# Designing a minibinder for a Pedobacter hexapeptide transferase

The target is a transferase hexapeptide (six repeat-containing protein) from Pedobacter.

Target sequence: MNNIRAAGGKILIGEKCLIAQNVNLIGSNHSIAKEHNILDQSWDDSKLNVIIGNDVWIGCGATILPGVKIGNGAIIAAGSVVVRDVEEYAIHGGIPAKFIKFRS

Starting binder: QPFSIKINASLDSPAASRAMTLALRYVLKKDGDNYRSINITSVKEKGGSYYVTIRVTDKNGNVKDKYFRVKDDKVYEQ

The two are predicted to dock like this:
């Protein structure tokens, strides 16, 4: 049972962030496929890191998936599921989250 | 086991969210690599301070509550 390598990225949070209630930051990966595909010793779990920049606001109930980088000053609308990187000072929202606009 | 962070506490203000985030960053910086999960279970304001309870589960499954006081953007582990 213990031959399975648990895979996960780190979760990094910058300064001056506002993270609301019911937010989930997920650094795990979908590694069951890697386990069954013979583990590659060169795997780099850092590609699964969740990196939240400075001055980020994450609305209530949002979920940030593994490997997502959220740029400085970005805003994540409440209830969003963020599956891709978010540009600096961008507002993203929805399920899956999509670009809405840049902050004014 | 996957690493995850869940914010399970009620956050009544931006100041409460800021205080919680400071305590969370403190835990991540100090011992974050040792935990499989981190849950913020309580954030309470009293006397100009915020008291943050963070439940950590290490990679062996051991659970511990950590207690922090946050005042003037400084984190004090209790």
């Amino acid at each position: 049972m213990n031959n399975i390598r648990a895979a996960g990225g780190k979760i990094l949070i910058g300064e001056k962030c506002l993270i609301a209630q019911n937010v989930n930051l997920i650094g795990s990966n979908h590694s069951i496929a890697k386990e069954h595909n013979i583990l590659d010793q060169s795997w780099d779990d850092s590609k699964l890191n969740v990196i939240i920049g400075n001055d980020v606001w994450i609305g209530c109930g949002a979920t940030i998936l593994p490997g997502v980088k959220i740029g400085n000053g970005a805003i994540i609308a409440a209830g969003s599921v963020v599956v891709r990187d978010v540009e600096e000072y961008a507002i993203h929202g929805g399920i899956p989250a999509k670009f809405i606009k840049f902050r004014s | 086991q996957p690493f995850s962070i869940k914010i399970n506490a009620s956050l009544d203000s931006p100041a409460a969210s800021r205080a919680m985030t400071l305590a969370l960053r403190y835990v991540l910086k100090k011992d974050g690599d040792n935990y499989r999960s981190i849950n913020i279970t309580s954030v309470k304001e009293k006397g100009g301070s915020y008291y943050v309870t963070i439940r950590v589960t290490d990679k062996n499954g051991n659970v511990k509550d950590k207690y922090f006081r946050v005042k003037d953007d400084k984190v004090y582990e209790q």

All structures here are predictions, and every binding outcome is computed from them rather than measured.

## S4R/L11E

What does adding two charges do? The modelled interaction gets weaker, and this candidate has no reliable pose. In the binder's first strand, S4 only grazed target I11 and L25, while L11, in the following loop, lay against target A20 and Q21. Glutamate may be a poor substitute for that nonpolar contact, though either swap could be responsible.

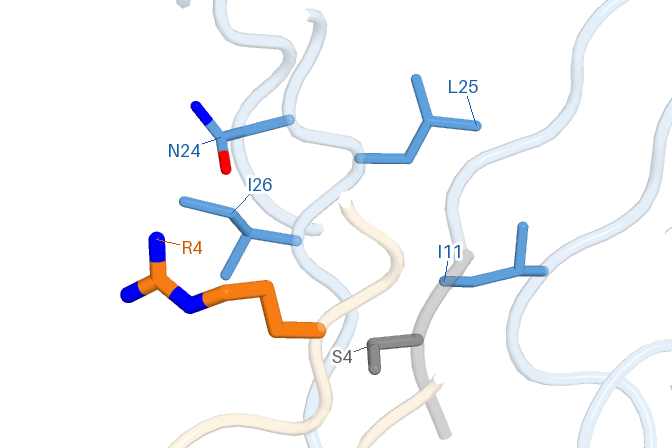
S4R beside target I11, N24, L25 and I26, with the old side chain gray, the new one orange and the target blue. Each close-up shows one of several predicted models, with close polar atoms joined by dashes; the text follows the consensus of the predictions, so the two can differ.

## F3I/I5Q

How does the first strand respond to isoleucine and glutamine? The modelled interaction becomes much weaker, with no dependable placement. Binder F3 and I5 both covered target I11, I5 also met L25, and their backbones paired with target G27 and L25. A polar glutamine probably suits this greasy patch badly, but F3I is not tested alone.

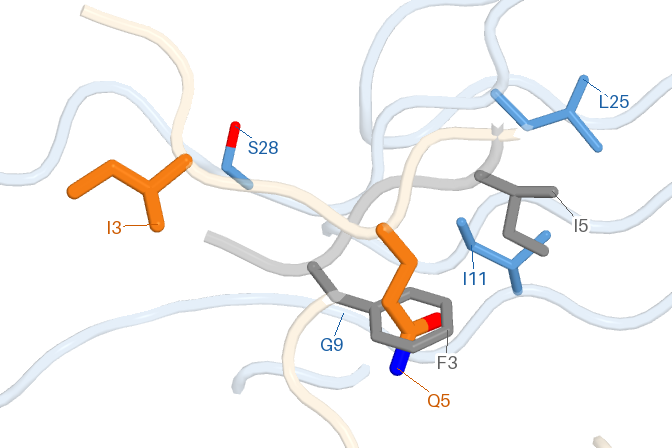
F3I/I5Q laid onto the earlier design's pose, near target G9, I11, L25 and S28.

## S10Q/T21V

What follows from changing the loop and first helix together? This pair makes the modelled interaction much stronger. Binder position 10 skims target Q21 before and after. In the helix, T21 only brushed target I13, C17 and I19, whereas V21 settles against C17 and I19.

Valine resembles threonine with a methyl in place of the hydroxyl, so it plausibly fits these nonpolar neighbours better, although the swaps are not separated. Both carry forward in the best design so far.

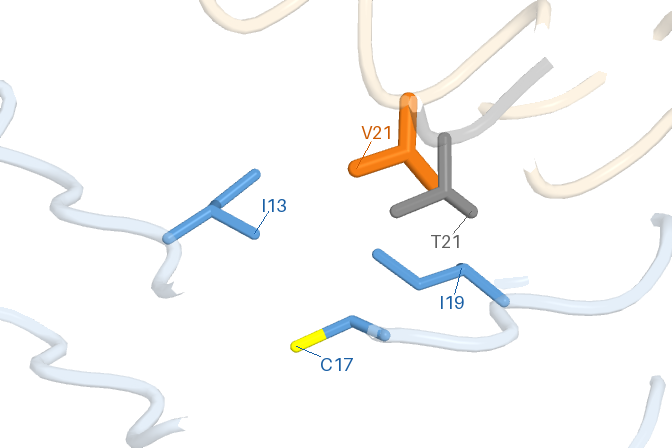
T21V with target I13, C17 and I19.

## K6Q/R18L/R25E/D33F

What happens when four charged residues change? A much weaker modelled interaction results, and the pose is uncertain. Binder K6 and R18 made only glancing contacts, and D33 had no consistent partner in this design. Helix residue R25, however, lay along target I13, G14 and E15 and hydrogen-bonded to the backbones of I13 and G14. Glutamate cannot donate those bonds and may repel target E15, making R25E a likely contributor.

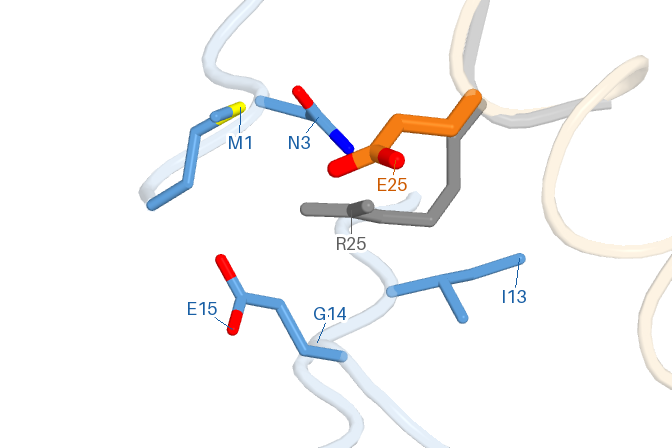
R25E laid onto the earlier design's pose, near target M1, N3, I13, G14 and E15.

## Q10V/L28D

How do a loop valine and a helix aspartate fare? The modelled interaction weakens sharply, leaving no trustworthy pose. Binder Q10 hardly reached target Q21, but L28 rested on target I13. Burying a charge against isoleucine is costly, and aspartate also favors helices less than leucine, so L28D is the likelier cause.

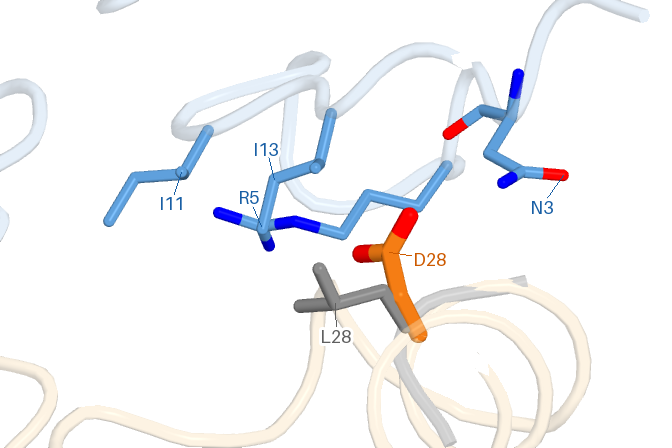
L28D laid onto the earlier design's pose, near target N3, R5, I11 and I13.

## F3V/S4A/K6E/S17T

What comes of three strand swaps and one in the helix? The candidate's modelled interaction is far weaker, and its position is unresolved. Binder F3 paired by backbone with target G27, S4 and K6 made slight contacts, and S17 hydrogen-bonded to the backbone of target I19. Threonine keeps a hydroxyl but adds a branch that might crowd this bond. The contacts do not single out a cause.

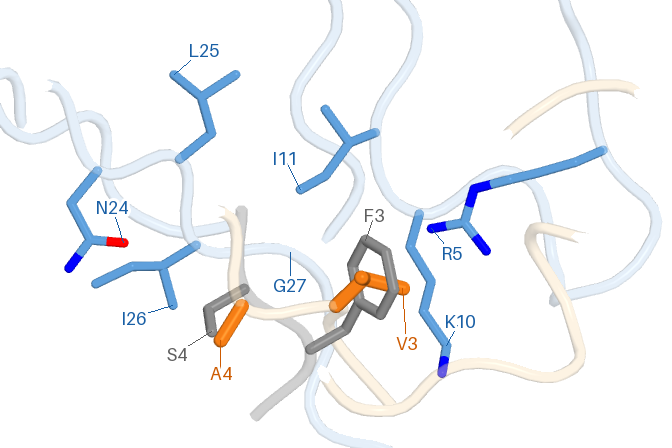
F3V/S4A laid onto the earlier design's pose, near target R5, K10, I11, N24, L25, I26 and G27.

## K6L/L28M

What do two nonpolar replacements do? They leave the modelled interaction much weaker. Binder L6 grazes target V23 and N24, as lysine did. M28 meets target I11 instead of I13, and binder P2 gains contact with target I26. Losing the leucine's fit against I13 may matter, but these modest shifts do not fully explain the drop.

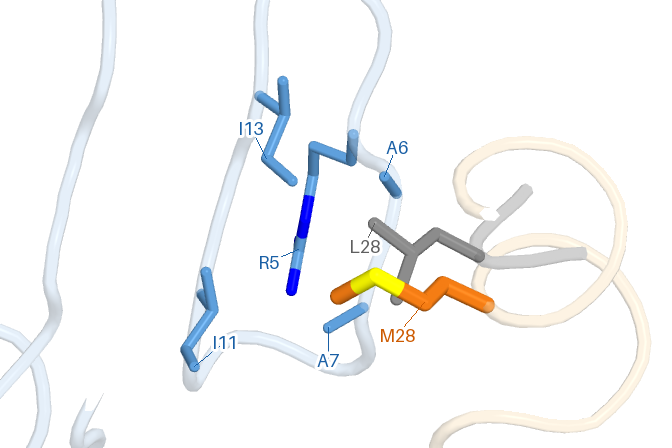
L28M with target R5, A6, A7, I11 and I13.

## I7T/R25I

What if the strand gains a hydroxyl and the helix loses an arginine? The modelled interaction gets far weaker. Binder T7 keeps the backbone pairing with target N22 and V23 and adds hydrogen bonds to the backbones of A20, N22 and V23. It loses isoleucine's snug contact with target I19, Q21 and V23.

Binder I25 reaches target N2, I4 and I13 but lacks arginine's hydrogen bonds, while binder L24 and L28 both leave I13. The new polar bonds apparently cannot repay these losses.

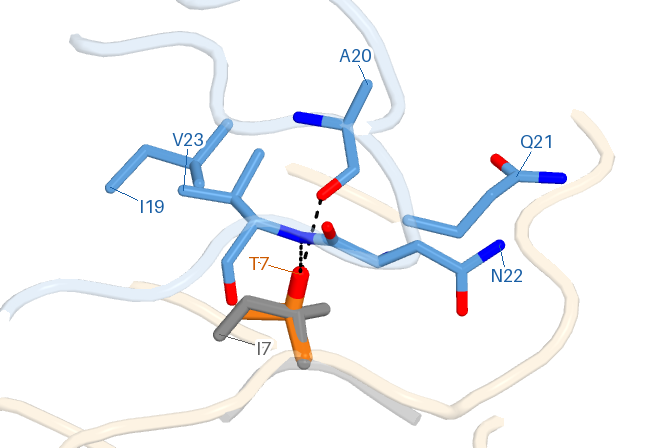
I7T with target I19, A20, Q21, N22 and V23.

## A9S/R18I/L24T/Y35V

How does the binder take swaps across its loop, helix and second strand? Its modelled interaction is greatly weakened, with no credible pose. Binder A9 and R18 were marginal at the interface, and Y35 had no lasting contact. L24 leaned on target I13, which a shorter, polar threonine would probably cover less well. Effects on the binder's own fold are also possible.

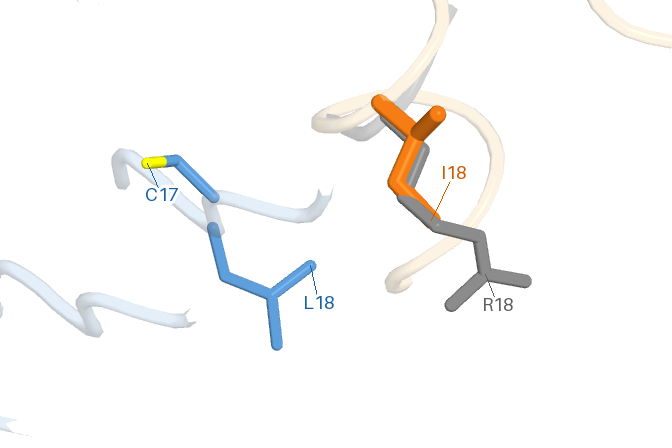
R18I laid onto the earlier design's pose, near target C17 and L18.

## I5V/L11P

What do a smaller strand residue and a loop proline bring? Here the modelled interaction is weaker. Binder V5 preserves the contacts with target I11 and L25, including the backbone bond. P11 gives up leucine's contact with target A20 and its backbone hydrogen bond to Q21, and merely brushes I19. Although binder Q10 now rests against target Q21, the loss probably stems from the proline, which restricts the loop and has no backbone NH.

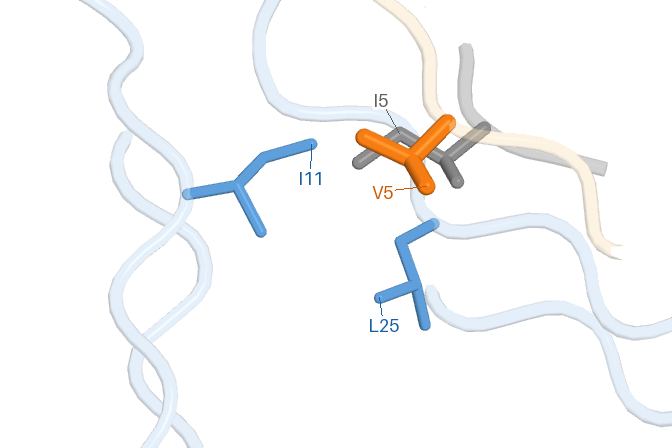
I5V with target I11 and L25.

## R18K/V21S

What is the effect of lysine and serine in the helix? The modelled interaction becomes much weaker, and the placement is doubtful. R18K retains the charge at a site that only skimmed target C17 and L18. V21S removes nonpolar bulk that sat against target C17 and I19. Like the original threonine, serine may be too polar for this spot.

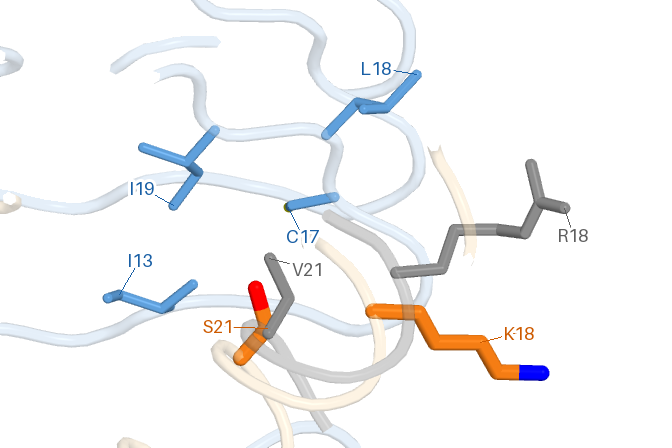
V21S/R18K with target I13, C17, L18 and I19.

## L11S/L24W

What happens when one leucine shrinks and another grows? The result is a far weaker modelled interaction. Binder S11 loses the hold on target A20 and Q21 and only grazes I19. W24 reaches beyond target I13 to I19 and L25, and binder R18 gains a salt bridge with target E15.

Meanwhile, binder V21 trades target I19 for I13, binder I7 loses its side-chain contact with target Q21, and binder R25 no longer lies against target G14. The large ring may displace its neighbours, though the loop swap could also account for the decline.

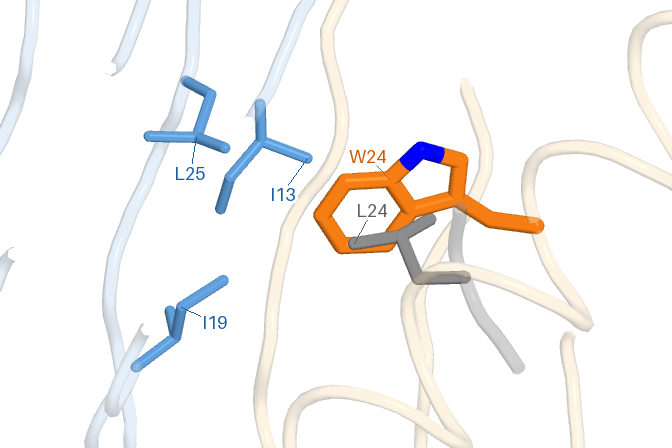
L24W with target I13, I19 and L25.

## K6S/L24P

How do a strand serine and a helix proline work out? The modelled interaction weakens greatly, and no convincing pose emerges. Binder K6 was only lightly in touch with target V23 and N24, whereas L24 sat against target I13. Proline would likely shorten that reach and disturb the helix.

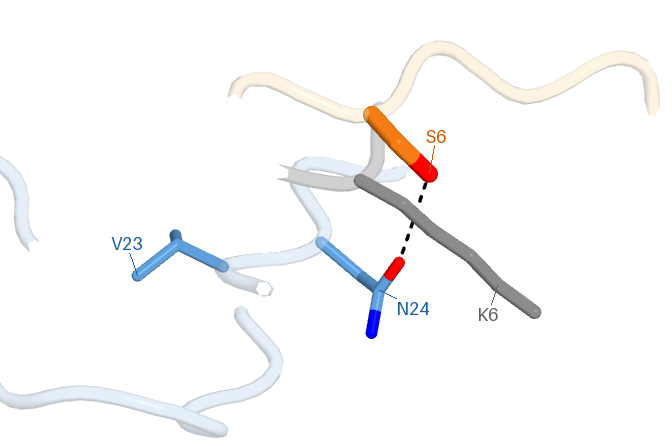
K6S with target V23 and N24.

## Q1H/F3L/I5V/G32Q

What follows from changing the first strand and the helix's far end? The modelled interaction gets stronger. Binder Q1 and G32 had no regular partners. Now the backbone of H1 hydrogen-bonds to target N29, while Q32 lies against target K10 and bonds to the backbone of I11.

Binder L3 keeps the pairing with target G27 and contacts I11, which F3 no longer did in the best design so far. V5 retains isoleucine's contacts, and binder L28 also reaches target I11. Added contacts at the interface's edge may explain the gain, but no swap is isolated. All four carry forward.

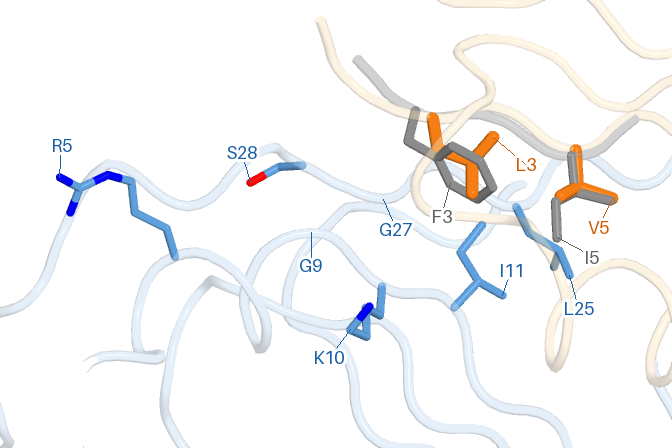
F3L/I5V with target R5, G9, K10, I11, L25, G27 and S28.

## R25P/D33L

What if two charged helix residues become nonpolar? A much weaker modelled interaction follows, without a settled pose. Binder R25 bonded to the backbones of target I13 and G14, and in this design D33 formed a salt bridge with target K10. Neither replacement can supply those bonds, and proline may also kink the helix.

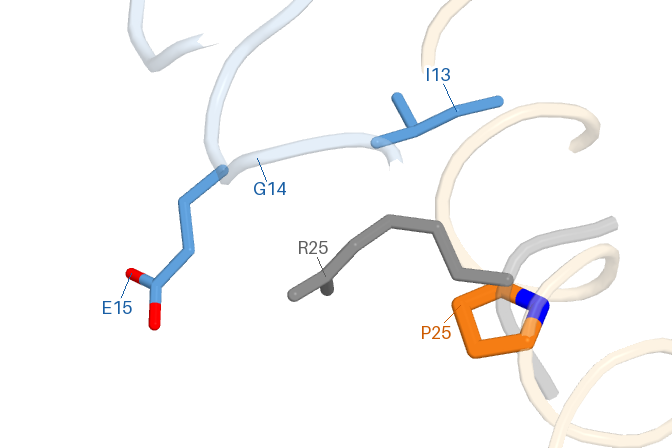
R25P laid onto the earlier design's pose, near target I13, G14 and E15.

## P2H/D31E

What do two peripheral swaps do? They make the modelled interaction stronger. Binder P2 brushed target G27, S28 and N29, and H2 brushes only the first two. Helix position 31 has no stable target contact either way. The contacts do not explain the gain, and both swaps are kept.

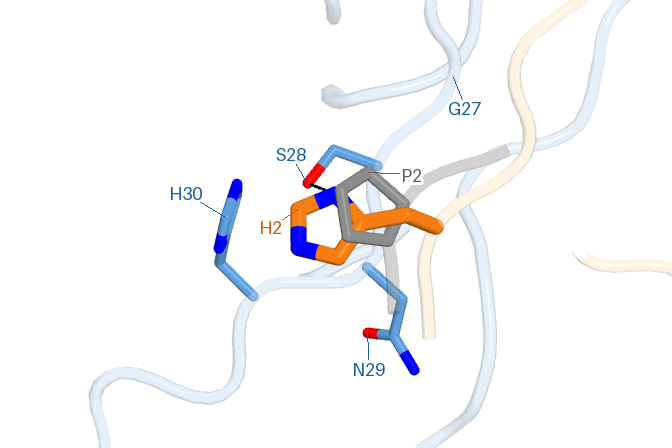
P2H with target G27, S28, N29 and H30.

## What this target wants from a binder

The best design overall carries Q1H/P2H/F3L/I5V/S10Q/T21V/D31E/G32Q. Its interface is confidently predicted, and its modelled interaction is much stronger than at the start.

Final binder: HHLSVKINAQLDSPAASRAMVLALRYVLKKEQDNYRSINITSVKEKGGSYYVTIRVTDKNGNVKDKYFRVKDDKVYEQ

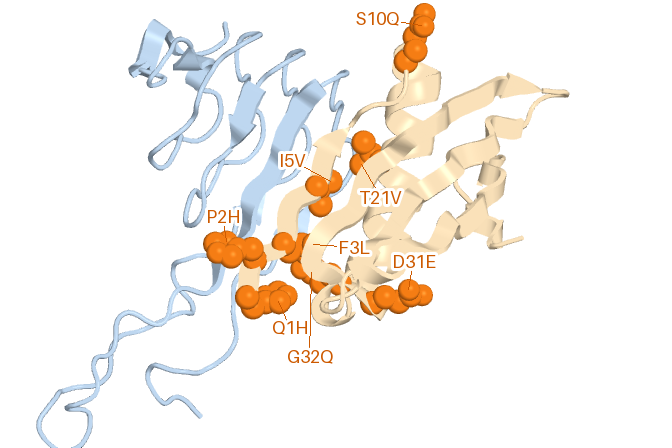
The final complex, with the target pale blue, the binder pale orange and side chains that differ from the start as orange spheres.

The predictions favor a binder strand whose backbone pairs with the target, from binder H1 at target N29 to binder I7 at target N22 and V23. Nonpolar side chains suit this strand: binder L3 and V5 cover target I11, V5 also meets L25, and I7 lies against V23. The loop does best with leucine at binder position 11, beside target A20 and Q21.

On the helix, the predictions favor aliphatic residues, with binder M20 and V21 against target I19, and binder L24 and L28 against target I13. Polar groups belong where they have partners: binder S17, R25 and Q32 bond to the target backbone, and binder D33 pairs with target K10.

The models argue against polar or charged residues at binder positions 5, 7, 11, 21, 24 and 28, tryptophan at 24, proline at 11, 24 or 25, and giving up R25. Every candidate combines several swaps, so these preferences remain inferences.